# Designing a minibinder against a DUF4252 domain-containing protein

A glutamate lay in the middle of the binding site on this DUF4252 domain-containing protein, on a helix face shared with tyrosine, valine and isoleucine side chains. Neighbouring strands completed the site.

Target sequence: MKVLISFLLLILSTSLRAQESIPKDYNKDIRYIQSFIADLADENKAIDIILSQYLIVENPSDEIYDYLEVSLQEVRINLMAKNLKEIEYIPYNKMPKKEIRDIDPEDLDTDNMYFLQYRKRQMLAVYLENDKVGSLTLVSKGNNLAHFVLY

Starting minibinder, 72 residues: DEDDPFGVLVSLDHLKILLEFYKKMAKKRGGFISKEELEEIIEDFEEKIEEAEENGDKPVYVELPFNFYIVV

Predicted complex (target, then binder):
């Protein structure tokens, strides 16, 4: 009993310190994602222009661009019923643990992962790389886990 | 469904736009989403459009399959 309690407190203390470790300044990244969202919500801005301005595509192909154009069109449609000022931009490291335990970061930097919520509901996940969007595609990998897929 | 955290209320016109995109993708070699999965999405969206047209062209709750937790 006492040994188990001491071990549990040590595990809890370690989690609290990891949670309190020096937070990255997320403001630059959030402002960038906000401009991405604002452009997606603007029907006068062509999807292919937004794609070229914001996304990193390392493996270009007709299939990847067709996929991304549909994905961005879905985001645009999702935004049409929303007040953009109500969107919350939450870094991975500030998410409640139970809301992200299904996310397997693999070798990606969690300081570059952002979750967008609208009225407490998840609406989009974004991974930034080199000050651009490296992924907005979160795919199930089995075992109740999902991971970001790059392009 | 309003209780689905990933559901989005989508107009009939937007459902038709999305359906056209999914059909175009299904004609090509697969990428992140298999042809079989695209065909399931297409069938689901066709059913939802038919129901909306029978119900006065009302918006429909759908999951947007290329956004968040896309199955591959």
């Amino acid at each position: 009993m006492k040994v188990l309690i001491s071990f549990l407190l040590l595990i809890l203390s370690t989690s609290l310190r990891a949670q309190e470790s020096i937070p990255k300044d997320y403001n630059k990244d959030i402002r960038y994602i906000q401009s991405f969202i604002a452009d997606l919500a603007d029907e006068n801005k062509a999807i292919d222009i937004i794609l070229s301005q914001y996304l990193i595509v390392e493996n270009p192909s007709d299939e990847i661009y067709d996929y991304l154009e549909v994905s961005l069109q879905e985001v645009r449609i999702n935004l049409m019923a929303k007040n953009l000022k109500e969107i919350e931009y939450i870094p991975y490291n500030k998410m409640p643990k139970k809301e992200i335990r299904d996310i397997d970061p693999e070798d990606l930097d969690t300081d570059n992962m952002y979750f967008l919520q609208y009225r407490k509901r998840q609406m989009l996940a974004v991974y930034l790389e080199n000050d651009k969007v490296g992924s907005l595609t979160l795919v199930s990998k089995g075992n109740n886990l999902a991971h970001f897929v790059l392009y | 469904d309003e209780d689905d955290p990933f559901g989005v209320l989508v107009s009939l016109d937007h459902l038709k736009i999305l359906l056209e995109f999914y059909k175009k993708m299904a004609k090509k070699r697969g990428g992140f989403i298999s042809k079989e999965e695209l065909e399931e999405i297409i069938e689901d969206f066709e059913e939802k459009i038919e129901e909306a047209e029978e119900n006065g062209d009302k918006p429909v709750y759908v999951e947007l399959p290329f956004n968040f937790y896309i199955v591959v």

Every structure and outcome here reflects a computational prediction of the interface, and none was measured at the bench. Each step applied substitutions to the current lead, the best binder up to that point.

## The surroundings of target Glu74

The first step changed binder Leu64 to Ile, Pro65 to Lys and Asn67 to Gln, and predicted affinity fell sharply. In this loop, Leu64 had rested against target Glu74 and Asn78, Pro65 had grazed Glu74, and Asn67 had hydrogen-bonded to it. The variant could not be placed reliably. The loop's shape may have been disturbed, but no single substitution could be blamed.

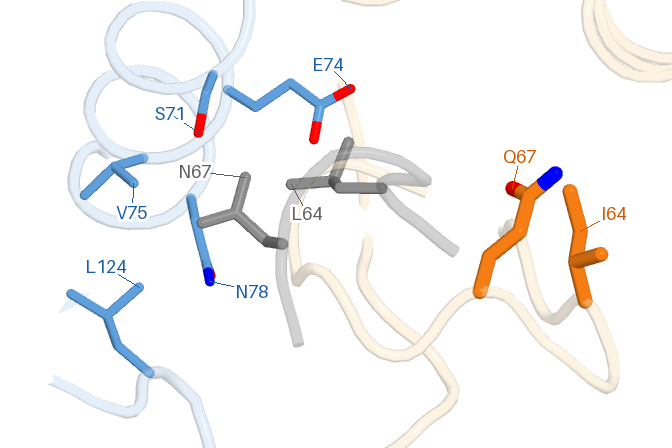
Asn67 to Gln and Leu64 to Ile, laid onto the earlier pose near target Glu74 and Asn78, with old side chains gray, new ones orange and target residues blue. Dashes in these pictures mark polar contacts in a single prediction; the text follows the consensus of the predictions, so the two can differ.

Changing Tyr22 to Ser in the binder's first helix also caused a large fall in predicted affinity. The tyrosine had covered target Val70 and hydrogen-bonded to Glu74. Serine keeps a hydroxyl but was probably too short for either job, and no dependable binding mode emerged.

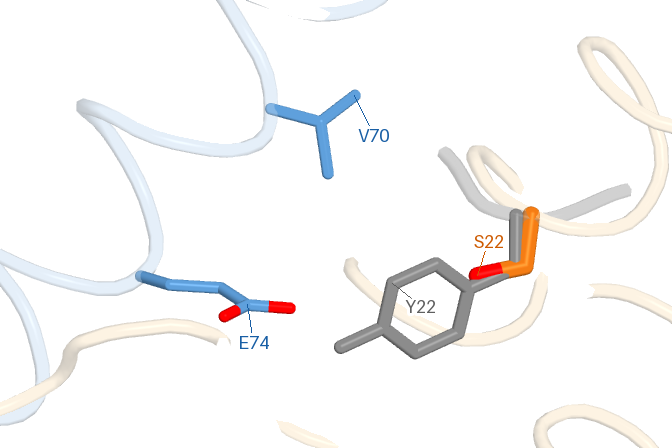
Tyr22 to Ser, laid onto the earlier pose beside target Val70 and Glu74.

With Asp3 to Ser, Ile17 to Val and Phe66 to Tyr, predicted affinity dropped steeply. Binder Asp3 had lacked a steady contact and Ile17 had only brushed target Gln73, whereas the loop residue Phe66 had nestled among target Tyr67, Val70, Ser71 and Glu74. An added hydroxyl there was a plausible cause, though it was not tested alone and the variant's position was uncertain.

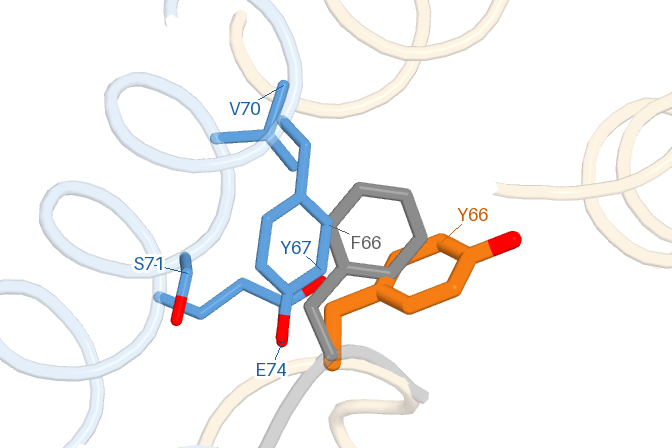
Phe66 to Tyr among target Tyr67, Val70, Ser71 and Glu74.

Leu18 to Lys, in the first helix, lowered predicted affinity. The leucine had touched target Glu74 and Ile77. The lysine formed a salt bridge with Glu74, but the Ile77 contact disappeared and the binder sat differently. The charge pair apparently did not make up for the lost hydrophobic fit.

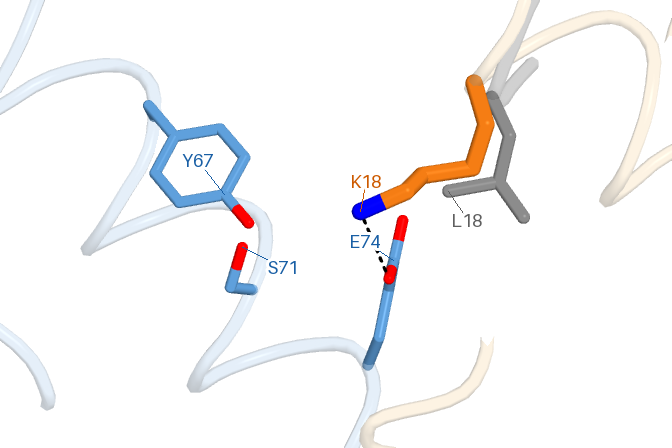
Leu18 to Lys near target Tyr67, Ser71 and Glu74, with the old binder laid onto the new pose.

The next step took binder Leu64 to Arg, and predicted affinity plunged. Leucine's contacts with target Glu74 and Asn78 gave way to a poorly defined complex, so this positive charge brought no evident benefit from the nearby glutamate either.

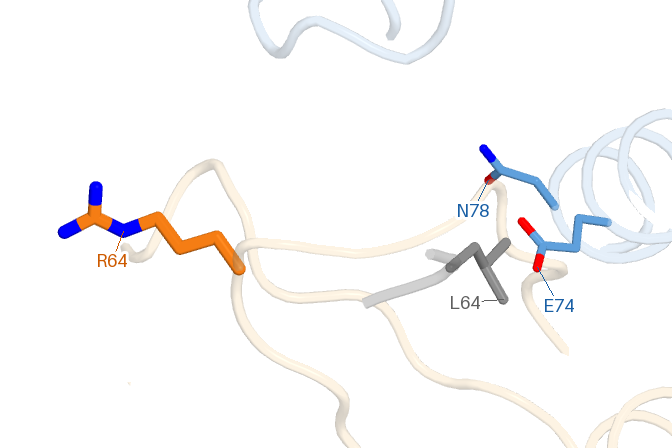
Leu64 to Arg, laid onto the earlier pose beside target Glu74 and Asn78.

Leu64 to Thr brought a fall in predicted affinity too, though a smaller one. Again the binder had no reliable placement. Threonine is short and polar and arginine long and charged, so the patch at target Glu74 and Asn78 may have preferred leucine's nonpolar shape. The starting design remained the current lead.

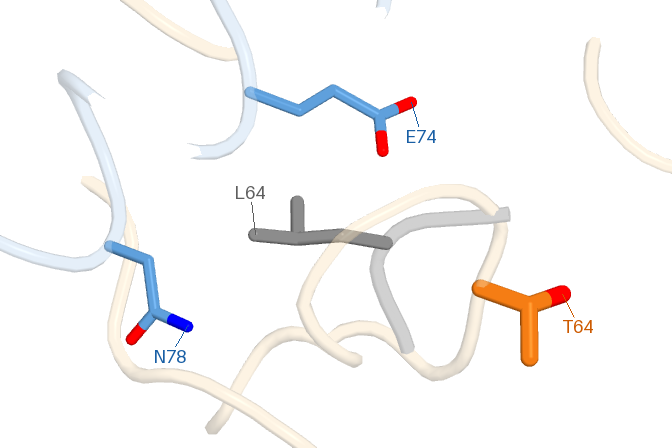
Leu64 to Thr, laid onto the earlier pose beside target Glu74 and Asn78.

## The margins of the interface

When Phe6 was changed to Asn in the binder's N-terminal loop, predicted affinity rose sharply, and the variant became the current lead. Neither side chain held a steady target contact, so direct contacts did not explain the gain. Elsewhere, binder Lys24 gained a salt bridge with target Asp66, and binder Asn67 a hydrogen bond to the backbone of target Met123, while binder Phe21 lost touch with Gln73. The effect was probably indirect.

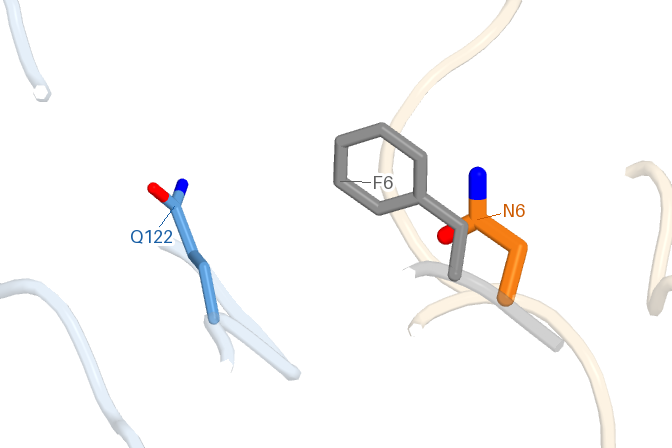
Phe6 to Asn, shown with target Gln122.

Arg29 to Ala, Leu38 to Tyr and Phe45 to Tyr together sent predicted affinity far down. The loop residue at 29 lost its faint contact with target Glu63. In the second helix, Tyr38 just reached target Val70, while position 45 still had no steady partner. The Lys24 salt bridge disappeared, but these modest changes did not single out a cause.

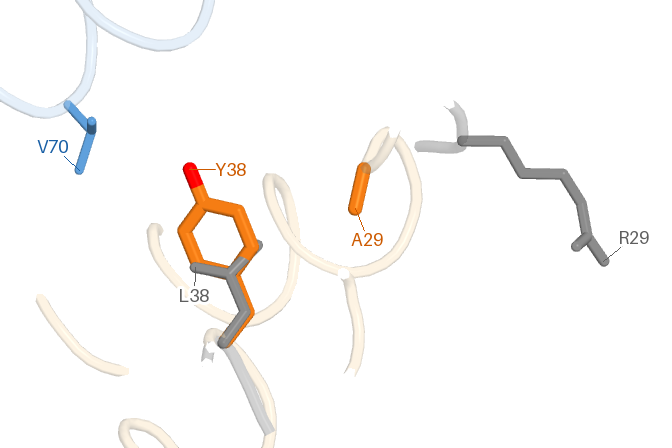
Arg29 to Ala and Leu38 to Tyr with target Val70, the old binder laid onto the new pose.

## The binder's C-terminal loop and the target strands

Substituting Phe68 to Arg, Ile70 to Glu and Val71 to Asp produced a steep fall in predicted affinity. In the current lead, Phe68 lay against target Gln122 through Ala125 and Leu138. Ile70 touched target Tyr67 and made backbone hydrogen bonds with Leu138 and Ser140, and Val71 skimmed Ser140. None of the replacements kept a steady contact, perhaps because burying charges against a largely nonpolar surface is costly.

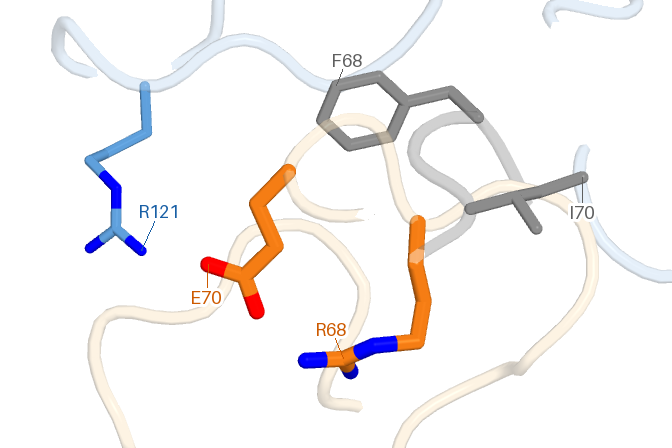
Phe68 to Arg and Ile70 to Glu with target Arg121, the old binder laid onto the new pose.

Phe68 to Arg was then tried alone, and predicted affinity fell. Of the ring's broad contact with the target strands, only a light touch on Leu138 remained. The fall was milder than in the previous step, suggesting that one or both acidic substitutions had added to that loss.

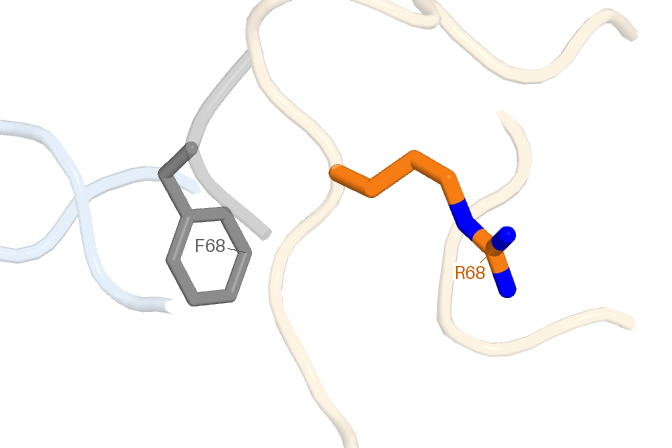
Phe68 to Arg, with the old binder laid onto the new pose and no target residue close enough to draw.

Arg29 to Ala and Leu38 to Tyr returned alongside Asn67 to Gly, and predicted affinity rose, making this variant the current lead. Ala29 and Tyr38 only grazed target Glu63 and Tyr67, respectively. Gly67 gave up the asparagine's hydrogen bonds to target Glu74 and Met123, but binder Pro5 gained backbone hydrogen bonds to target Asn78 and Lys82 and settled against Met123. Glycine's flexibility may have let the loops adjust, although its contribution was not isolated.

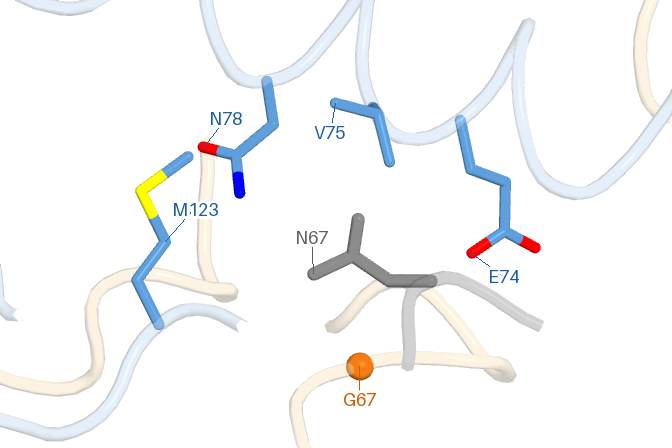
Asn67 to Gly near target Glu74, Val75, Asn78 and Met123.

## The first helix and the C-terminal loop

Met25 to Ile, Phe45 to Tyr and Tyr69 to Val cut predicted affinity heavily. Binder Met25 had leaned on target Asp66 and Tyr67, and Tyr69 on Leu138 and Ala146, while Phe45 had no steady contact. The variant lacked a trustworthy pose. Shorter, branched side chains may have weakened both patches, or Tyr45 may have disturbed the binder's own fold.

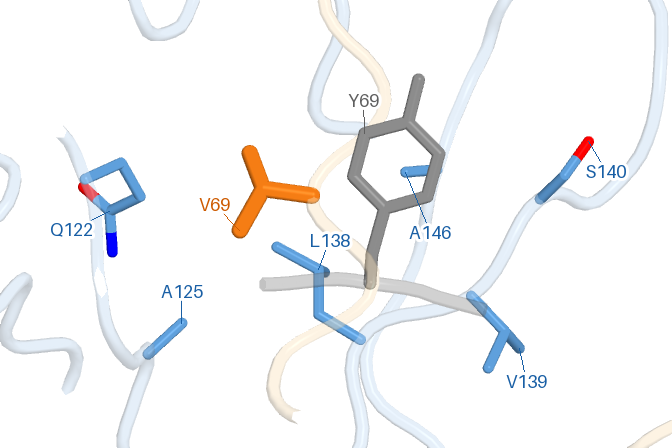
Tyr69 to Val near target Leu138, Val139, Ser140 and Ala146.

After Met25 to Ile, Phe68 to Arg and Val71 to Asp, predicted affinity was far lower. Ile25 kept target Asp66 but traded Tyr67 for Val70, and Asp71 brushed Ser140 as valine had. The clearest loss was at position 68, where arginine abandoned target Phe115, Gln122, Leu124 and Ala125 and scarcely reached Leu138, making it a likely contributor.

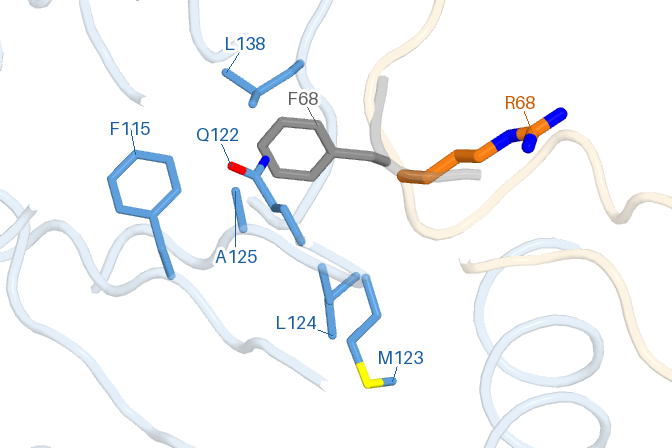
Phe68 to Arg among target Phe115, Gln122, Leu124, Ala125 and Leu138.

A step combining Phe66 to Ile, Phe68 to Arg and Val71 to Asp likewise brought a large drop in predicted affinity. Ile66 kept target Glu74 but met Val75 and Asn78 in place of Tyr67, Val70 and Ser71. Arg68 again lost most of the strand contact, Asp71 stayed marginal, and binder Val72 lost its backbone hydrogen bond to target Ser140. Removing both aromatic rings probably unseated the loop.

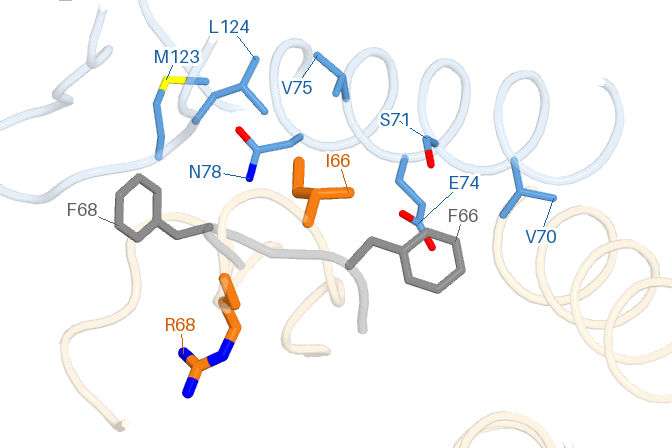
Phe66 to Ile and Phe68 to Arg near target Val70, Glu74, Val75, Asn78 and Leu124.

With Phe21 to Arg alone, in the first helix, predicted affinity fell sharply. The ring had spanned target Glu69, Val70 and Gln73. Arginine kept Val70 and formed a salt bridge with Glu69, but lost Gln73. Farther away, binder Asp1 lost its salt bridge with target Arg121, and Pro5 its hydrogen bonds. The flat ring may have helped orient the whole binder.

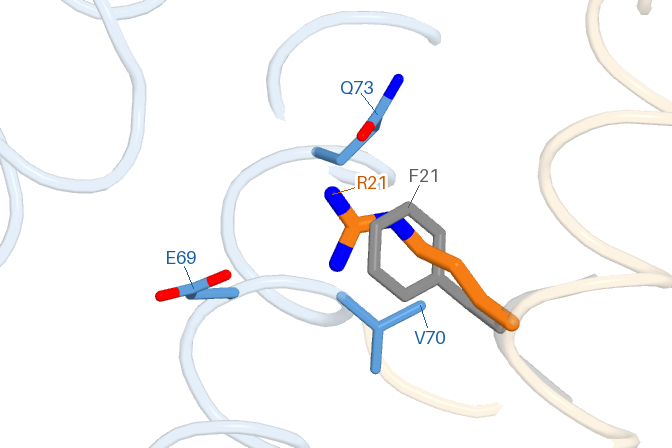
Phe21 to Arg beside target Glu69, Val70 and Gln73.

Met25 to Ile, Tyr69 to Val and Ile70 to Glu lowered predicted affinity by a wide margin. Ile25 again exchanged target Tyr67 for Val70, and Val69 exchanged Ala146 for Val139. Binder Glu70 lost both the contact with target Tyr67 and the backbone pairing with Leu138 and Ser140. As in its earlier appearance, glutamate seemed unable to hold this segment in place, though it was never tried alone.

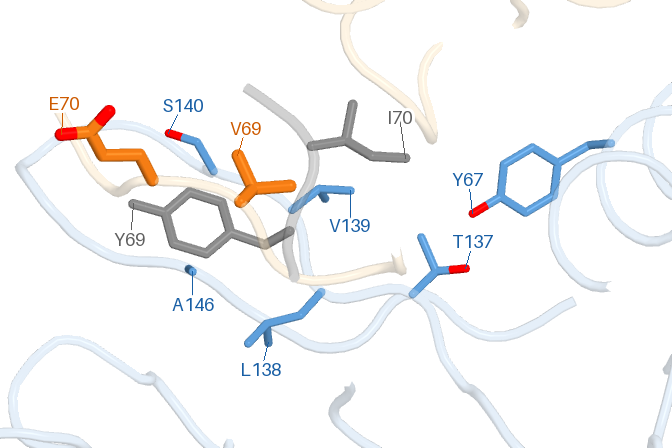
Tyr69 to Val and Ile70 to Glu near target Tyr67, Leu138, Val139, Ser140 and Ala146.

Phe68 to Arg was repeated by itself on the newer lead, and predicted affinity dropped steeply. The arginine formed a salt bridge with target Asp102 and hydrogen bonds to Gln122 and the backbone of Glu99, but it left Phe115, Leu124, Ala125 and Leu138. These polar contacts apparently could not replace a ring sheltered among hydrophobic residues.

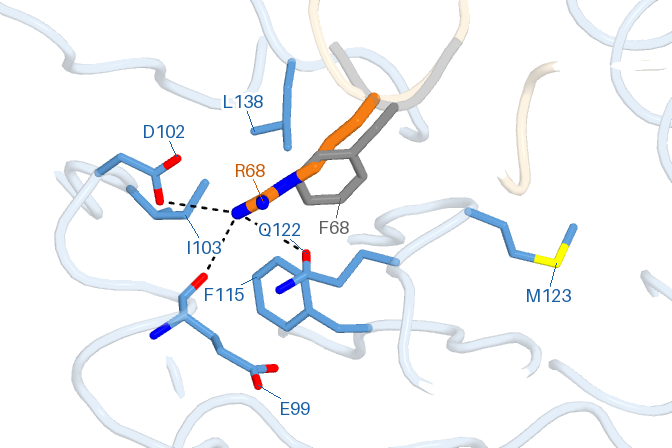
Phe68 to Arg with target Glu99, Asp102, Phe115, Gln122 and Leu138.

## The whole interface

The best design carried Phe6 to Asn, Arg29 to Ala, Leu38 to Tyr and Asn67 to Gly. Its predicted affinity was far above that of the start, and its interface was modelled with confidence.

Final sequence: DEDDPNGVLVSLDHLKILLEFYKKMAKKAGGFISKEEYEEIIEDFEEKIEEAEENGDKPVYVELPFGFYIVV

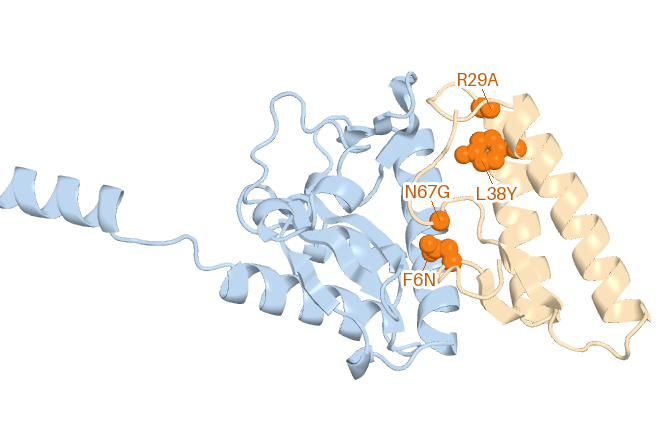
The final complex, with the target pale blue, the binder pale orange and the side chains that differ from the start as orange spheres.

Along the target helix, the predictions favored large hydrophobic or aromatic binder side chains: Leu18 against Ile77, Phe21 and Tyr22 over Val70, and Leu64 and Phe66 beside Glu74, with Tyr22 also supplying a hydrogen bond to that glutamate. On the target strands they favored Phe68 in the hydrophobic patch and a nonpolar Ile70 whose backbone paired with Leu138 and Ser140. The evidence for binder positions 66 and 70 came only from combined substitutions.

Polar binder residues suited the edges, where Asn6 ultimately hydrogen-bonded to target Asn78 and Met123, Asp1 paired with Arg121, and Lys24 and Lys28 with Asp66. The predictions disfavored shrinking Tyr22 or Leu64 to small polar residues, and they disfavored exchanging hydrophobic contacts for charges, even when a new salt bridge formed.